Interviewer: What is the target, and where does the binder sit on it?

Designer: It is the sulfur carrier subunit of molybdopterin synthase from Planctomycetota. The binder, a nanobody, is modelled against a surface formed by strands and the neighbouring helices and loops. Every structure and effect discussed here is predicted, with no binding measurements behind it.

Interviewer: The target sequence is: MALLQFHVRLFARARDLAQTDTVCVPVDRAASDGTVTIGELKAALAEQVPALAPLMRNLLFAVGTDYADDSAAVRPTDEIACFPPVSGG

The starting nanobody is: QVQLQESGGGLVQAGGSLRLSCTYSGQSFIPLAVGWFRQAPGKERETVATIDLRSGSTQYADAVKGRFTISRDNAKDTVYLEMNSLKPEDTAVYYCASLYRRGGGLRPLNWGQGTQVTVSS

Numbering runs sequentially along each chain, with no antibody scheme. Each mutant is made from, and compared with, the best design so far, called the parent sequence. Does Ile30Thr + Ser55Phe + Arg101Leu improve binding?

Designer: No, it makes predicted binding far worse. In the binder's CDR3 loop, Arg101 rests against target Glu47 and Gln48 and hydrogen-bonds to the latter, while binder Ile30 and Ser55 have no lasting contacts. The mutant cannot be placed reliably on the target. Losing arginine is the likeliest cause, though this combination doesn't isolate it.

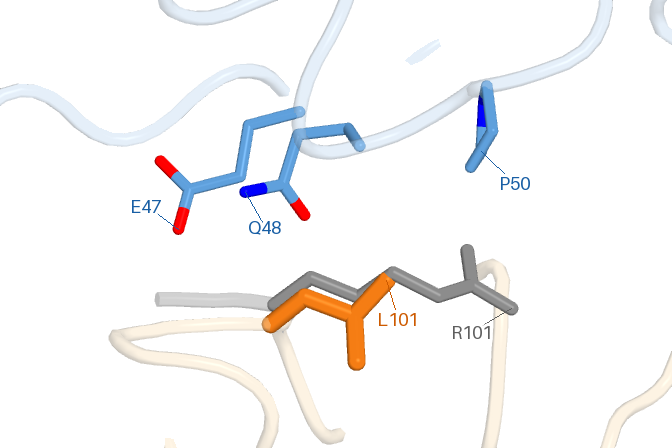
Arg101Leu beside target Glu47, Gln48 and Pro50, with the old side chain gray, the new one orange and target residues blue. Only one of the repeated predictions is pictured each time, with dashes for its possible hydrogen bonds; some don't hold up in repeat predictions, and the text doesn't count them.

Interviewer: Does Leu32Tyr + Arg54Leu + Asn110Tyr hurt binding?

Designer: Yes, it is predicted to hurt. Binder Leu32 lies against target Gln48, Arg54 hydrogen-bonds to the backbone of target Ala18, and Asn110 grazes target Gln5. A leucine side chain cannot donate that bond, and the tyrosines may crowd their neighbours, but the new contacts are uncertain.

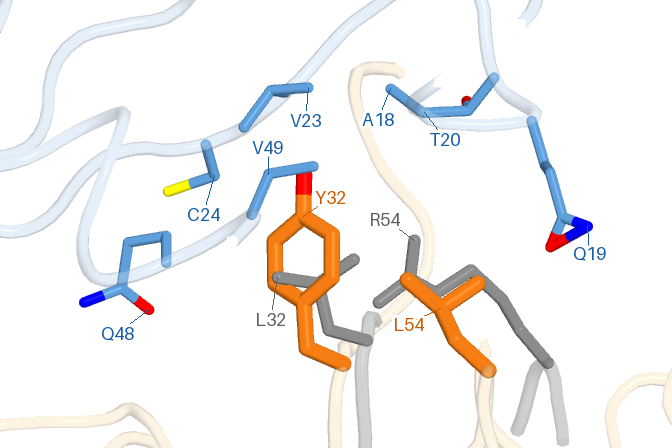
Leu32Tyr and Arg54Leu near target Ala18, Gln19 and Gln48.

Interviewer: How would you tag Arg102Pro + Leu109Met + Asn110Ala: better, worse or tie?

Designer: Worse, by a wide predicted margin, with no dependable binding arrangement. Binder Arg102 forms a salt bridge with target Asp28, and Leu109 nestles against target Leu3, Gln5 and Pro26. Proline removes the charge and restricts the backbone, while flexible methionine may fit less snugly.

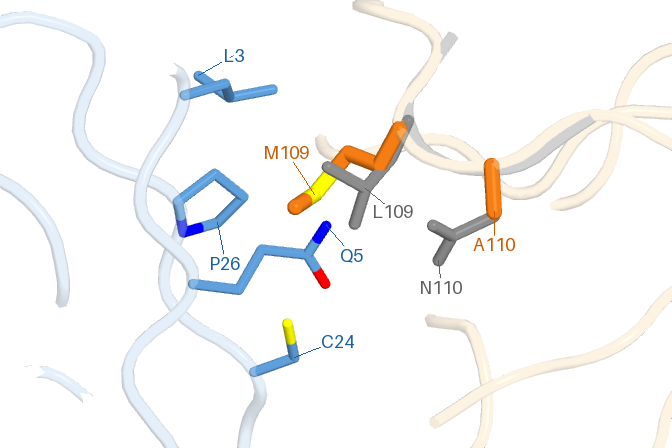
Leu109Met and Asn110Ala overlaid on the parent pose, near target Leu3, Gln5 and Pro26.

Interviewer: Could Tyr100Leu + Arg102Asn + Leu109His give a tighter hold?

Designer: No, a much looser hold is expected. Binder Tyr100 and Leu109 together cover target Leu3 and Pro26, a nonpolar patch. Removing the tyrosine ring and adding polar histidine may spoil that cover, and asparagine cannot keep the salt bridge. Where the mutant would sit is unclear.

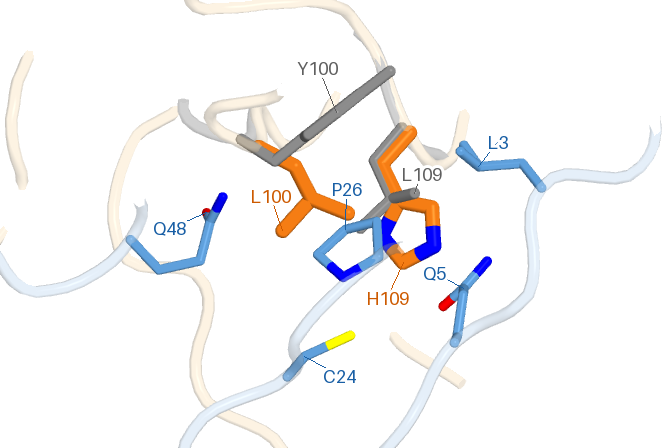
Tyr100Leu and Leu109His overlaid on the parent pose, near target Leu3, Gln5 and Pro26.

Interviewer: What happens when the binder carries Tyr100Phe + Leu109Tyr + Asn110Ile?

Designer: Predicted binding deteriorates sharply, and no trustworthy pose emerges. Phenylalanine keeps the ring that meets target Leu3 and Pro26 but lacks the hydroxyl. Tyrosine may be too bulky to replace binder Leu109, although any of the three substitutions could be responsible.

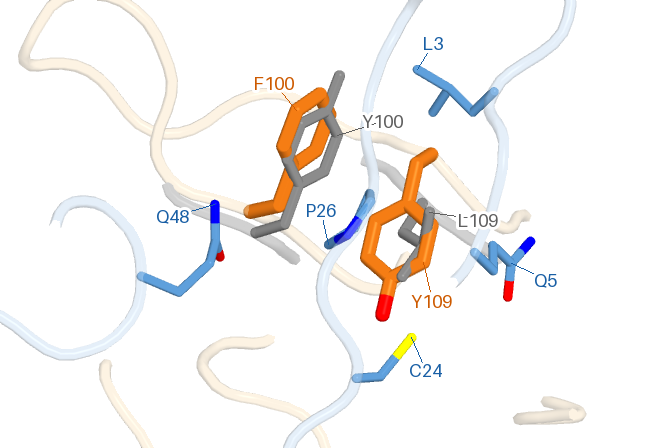
Leu109Tyr and Tyr100Phe beside target Leu3, Gln5 and Pro26.

Interviewer: Explain briefly how Arg101Leu alone changes binding.

Designer: It severely erodes predicted binding, leaving the binder's placement uncertain. Arginine offers a long chain to lay against target Glu47 and Gln48, plus a polar tip suited to bonding with the Gln48 backbone. Leucine is shorter, branched and nonpolar, which plausibly explains why this substitution is so damaging by itself.

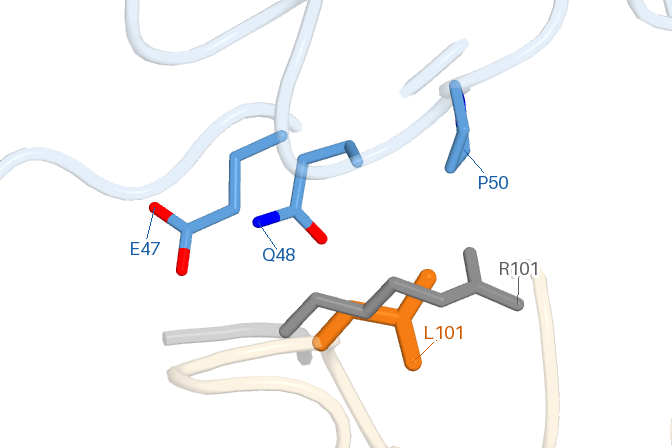
Arg101Leu beside target Glu47, Gln48 and Pro50.

Interviewer: Does Tyr100Glu + Arg101Met + Gly103Ala improve binding?

Designer: No, computed binding is far worse, and the new contacts are unresolved. Glutamate would bring charge to nonpolar target Leu3 and Pro26, and methionine lacks arginine's polar tip. Binder Gly103 hydrogen-bonds through its backbone to target Glu47, perhaps in a shape that alanine disfavors.

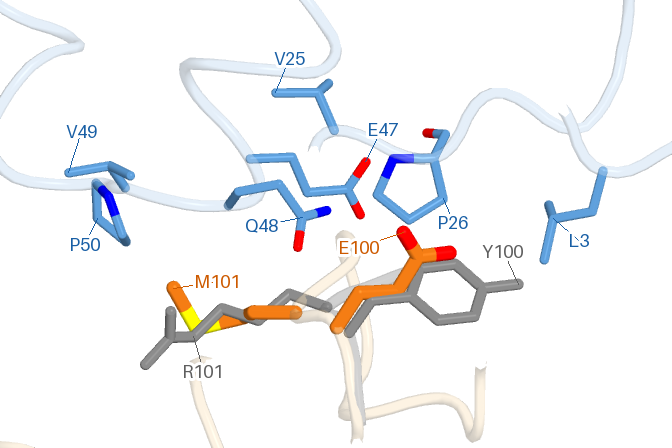
Arg101Met and Tyr100Glu overlaid on the parent pose, near target Leu3, Pro26, Glu47 and Gln48.

Interviewer: Does Phe29Ser hurt binding?

Designer: No, predicted binding is essentially unchanged, so the parent sequence stays. In CDR1, binder Phe29 leans on target His7, Thr22 and Cys24. Serine instead hydrogen-bonds to target His7 and sits against Thr22 and Val23, while binder Arg54 gains contact with target Gln19. These gains seem to offset the lost ring.

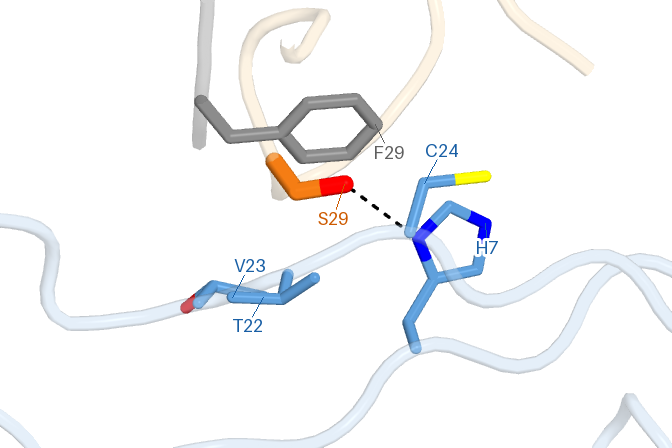
Phe29Ser beside target His7, Thr22, Val23 and Cys24.

Interviewer: Is Tyr100Phe + Arg101Leu + Arg102Ser better, worse or a tie?

Designer: Far worse in the prediction, with no settled pose. It includes Arg101Leu, already damaging alone, and removes the charge that pairs with target Asp28. We therefore learn little about whether binder Tyr100 needs its hydroxyl.

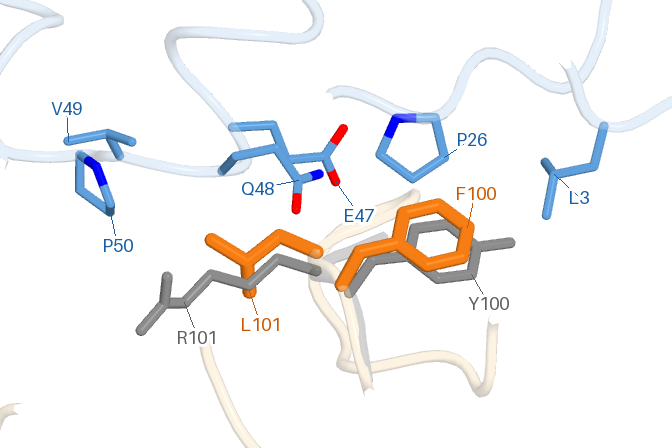
Arg101Leu and Tyr100Phe overlaid on the parent pose, near target Leu3, Pro26, Glu47 and Gln48.

Interviewer: Could Ser28Thr tighten the hold?

Designer: No, the modelled hold stays similar. Binder Ser28 has no stable contact, and threonine, with its extra methyl group, only brushes target Thr22. That is apparently too little to matter, and the parent sequence is kept.

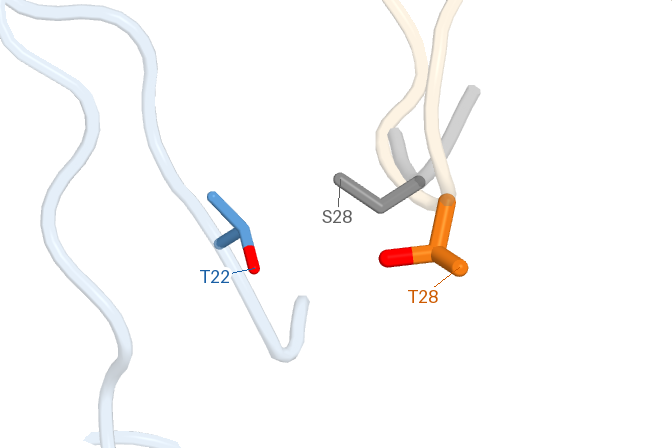
Ser28Thr beside target Thr22.

Interviewer: What happens with Ser28Thr + Phe29Ser + Ser55Phe?

Designer: Binding is predicted to improve, and this becomes the parent sequence. Binder Thr28 and Ser29 both hydrogen-bond to target His7, with Ser29 also fitting against target Thr22, Val23 and Cys24. Binder Phe55 reaches target Gln19, where serine made no regular contact. Binder Arg54 meets that glutamine too, and Ile30 gains a backbone hydrogen bond to target Thr22.

Perhaps the smaller residue at 29 lets CDR1 settle closer to the strand. Neither CDR1 substitution helps alone, so they may cooperate, or Phe55 may supply the gain.

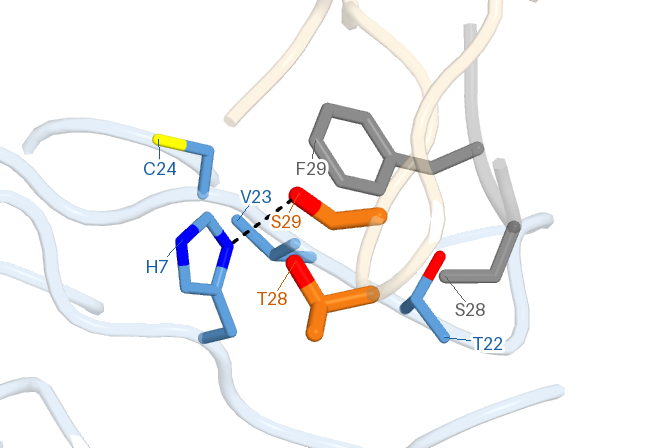
Phe29Ser and Ser28Thr beside target His7, Thr22, Val23 and Cys24.

Interviewer: How does Thr28Pro + Arg54Gln + Tyr100Gly change binding?

Designer: It greatly erodes computed binding, and the mutant has no reliable placement. Proline lacks threonine's means of bonding to target His7, glutamine may fall short of target Ala18, and glycine leaves no side chain to cover target Leu3 and Pro26. Their separate costs are unknown.

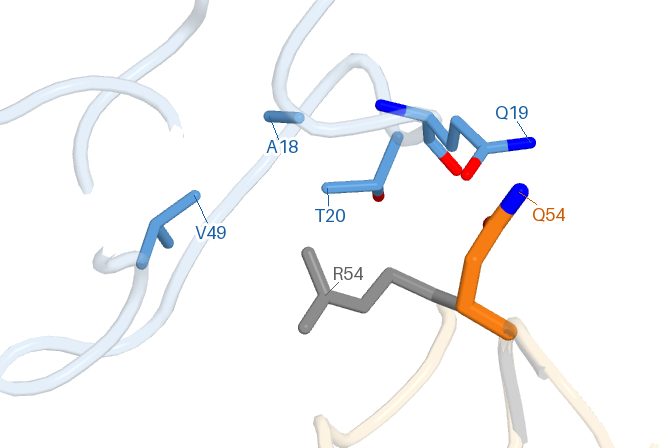
Arg54Gln overlaid on the parent pose, near target Ala18, Gln19 and Thr20.

Interviewer: Does Gly104Asn improve binding?

Designer: Yes, it is predicted to, and it joins the parent sequence. Neither glycine nor asparagine at this CDR3 position touches the target consistently, so contacts don't explain the gain. Reduced loop flexibility is one possibility.

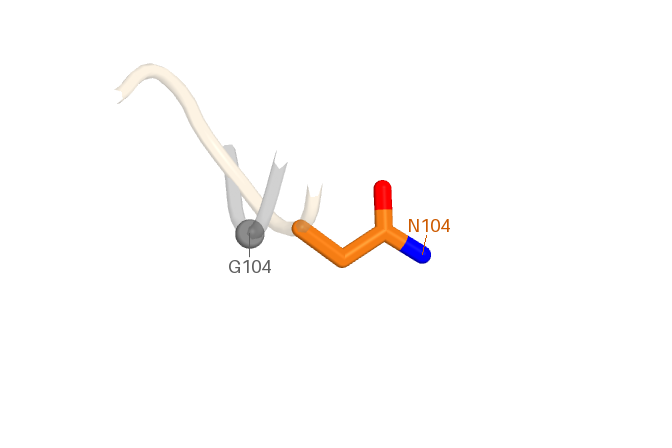
Gly104Asn, with no target residue close enough to be drawn.

Interviewer: Does Tyr100Ser + Arg102Tyr + Gly103Ala hurt binding?

Designer: Yes, it hurts predicted binding badly. Serine is probably too small to cover target Leu3 and Pro26, tyrosine cannot form a salt bridge with target Asp28, and alanine may disturb the backbone bond to target Glu47. The mutant's pose is too uncertain to check these ideas.

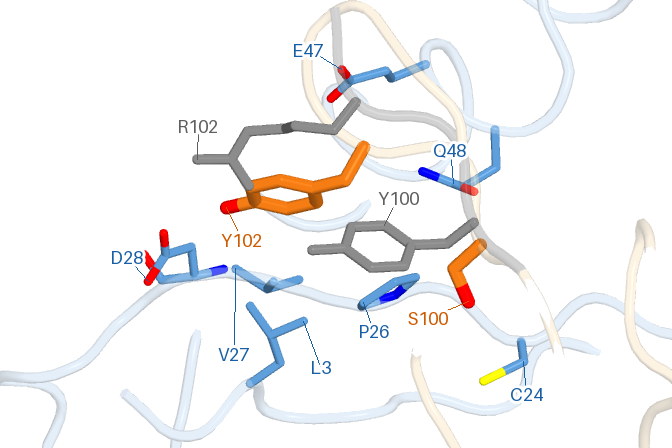
Arg102Tyr and Tyr100Ser overlaid on the parent pose, near target Leu3, Pro26, Asp28 and Glu47.

Interviewer: Which tag fits Thr28Ser + Ser29Phe + Phe55Gly: better, worse or tie?

Designer: Worse, and the predicted drop is large. Both hydrogen bonds to target His7 disappear. Binder Ser28 merely skims target Asp21 and Thr22, Phe29 again rests on target His7, Thr22 and Cys24, and Gly55 gives up target Gln19. Binder Ile30 also loses its backbone bond to target Thr22, and Arg54 its contact with target Thr20. This fits the idea that the parent sequence seats these loops more closely.

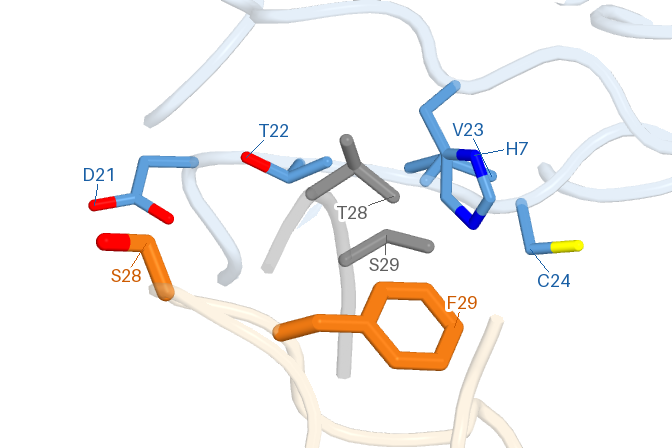
Ser29Phe and Thr28Ser beside target His7, Asp21, Thr22 and Cys24.

Interviewer: Could Tyr100Phe + Gly103Ala + Leu109Phe give a tighter hold?

Designer: No, the expected hold is far looser, with no clear docking position. Binder Leu109 sits against target Gln5 and Pro26, where a rigid ring may not fit. The missing hydroxyl at binder position 100, or the added methyl at 103 near target Glu47, could also contribute.

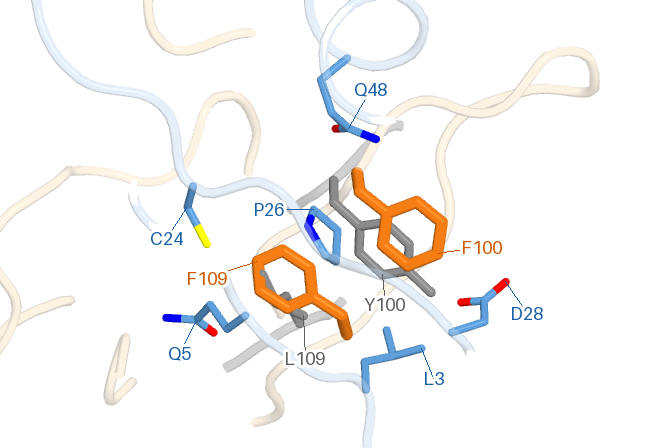
Leu109Phe and Tyr100Phe beside target Leu3, Gln5 and Pro26.

Interviewer: What happens to binding with Ile30Thr + Gly105Glu + Leu106Trp?

Designer: It is expected to improve, and all three substitutions enter the parent sequence. Binder Thr30 keeps isoleucine's backbone bond to target Thr22, while binder positions 105 and 106 have no persistent contact before or after. The new feature is a salt bridge from binder Arg102 to target Glu47. An indirect reshaping of CDR3 could explain it, but no single substitution can take the credit.

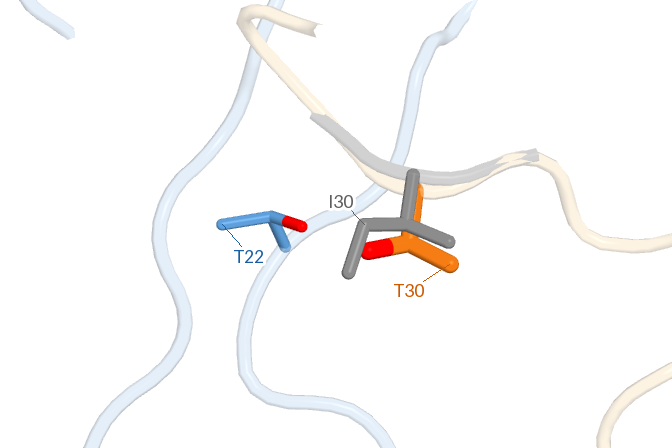
Ile30Thr beside target Thr22.

Interviewer: Explain briefly what Arg54Met + Tyr100Thr + Leu109His does to binding.

Designer: It erodes modelled binding heavily, leaving the new contacts unknown. Binder Arg54 bonds to the backbone of target Ala18 and lies along Gln19 and Thr20; methionine might mimic the packing but lacks the side-chain donor. Threonine and histidine probably make poorer partners for the surface around target Pro26.

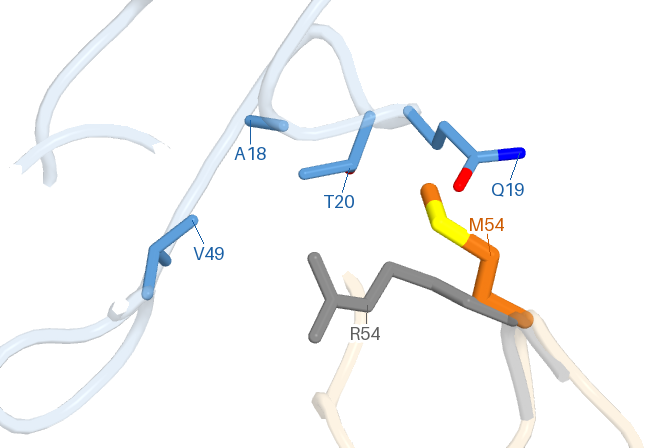
Arg54Met overlaid on the parent pose, near target Ala18, Gln19 and Thr20.

Interviewer: Does Arg101Lys + Leu109Ile + Asn110Leu improve binding?

Designer: No, it makes predicted binding far worse. Binder Lys101 keeps the backbone bond to target Gln48 but loses arginine's packing against Gln48 and Pro50. Binder Leu110 touches target Gln5 without the hydrogen bond that Asn110 makes in the parent sequence, and the salt bridge to target Glu47 disappears. Binder Ile109 retains target Gln5 and Pro26 and adds Leu3, apparently too little to compensate.

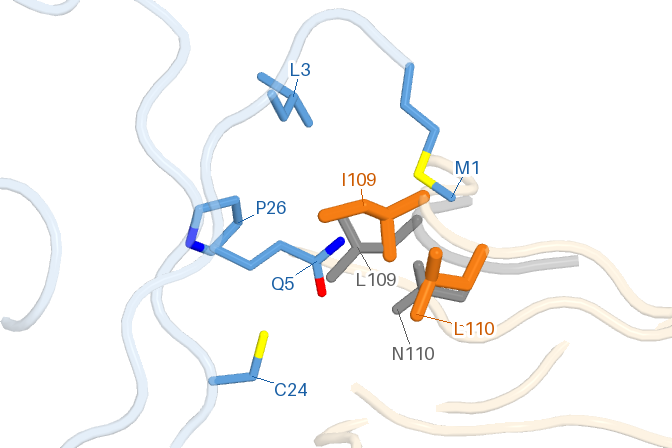
Leu109Ile and Asn110Leu beside target Leu3, Gln5 and Pro26.

Interviewer: Which design is best overall?

Designer: The one carrying Ser28Thr + Phe29Ser + Ile30Thr + Ser55Phe + Gly104Asn + Gly105Glu + Leu106Trp. It is predicted to bind far better than the starting nanobody, with a confidently modelled interface. Its sequence is: QVQLQESGGGLVQAGGSLRLSCTYSGQTSTPLAVGWFRQAPGKERETVATIDLRFGSTQYADAVKGRFTISRDNAKDTVYLEMNSLKPEDTAVYYCASLYRRGNEWRPLNWGQGTQVTVSS

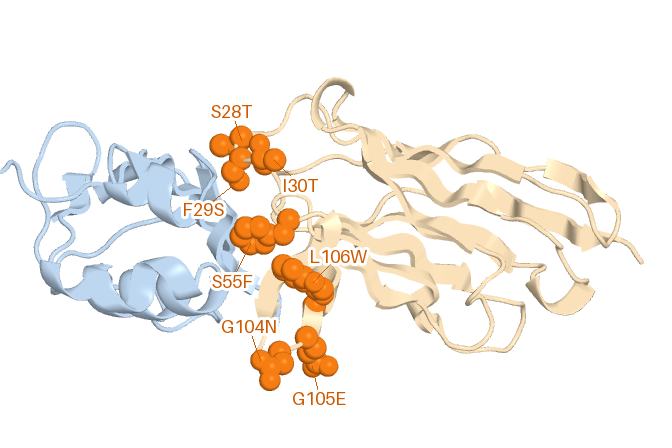
The whole final complex, with the target pale blue, the binder pale orange and side chains that differ from the start as orange spheres.

Interviewer: So what does this target want from a binder?

Designer: In CDR1, the predictions favor small hydroxyl-bearing residues, Thr28 and Ser29, against target His7, with the backbone of binder residue 30 bonded to target Thr22. That arrangement pays off alongside aromatic Phe55 in CDR2, resting on target Gln19. Nearby, the long hydrogen-bond donor Arg54 reaches target Ala18, and binder Leu32 meets target Gln48.

In CDR3, they favor Tyr100 and Leu109 covering the surface around target Leu3 and Pro26, and polar Asn110 bonding to target Gln5. Binder Arg101 belongs against target Gln48 and Pro50, with positively charged Arg102 and the Gly103 backbone engaging target Glu47. Binder positions 104 to 106 offer room for change despite lacking direct contacts.

The clearest thing to avoid is leucine at binder position 101. Every mutant altering binder positions 100 to 103 or 109 also has far worse predicted binding, even with conservative substitutions, though most of that evidence comes from combinations. The predictions favor preserving that core and refining the residues around it.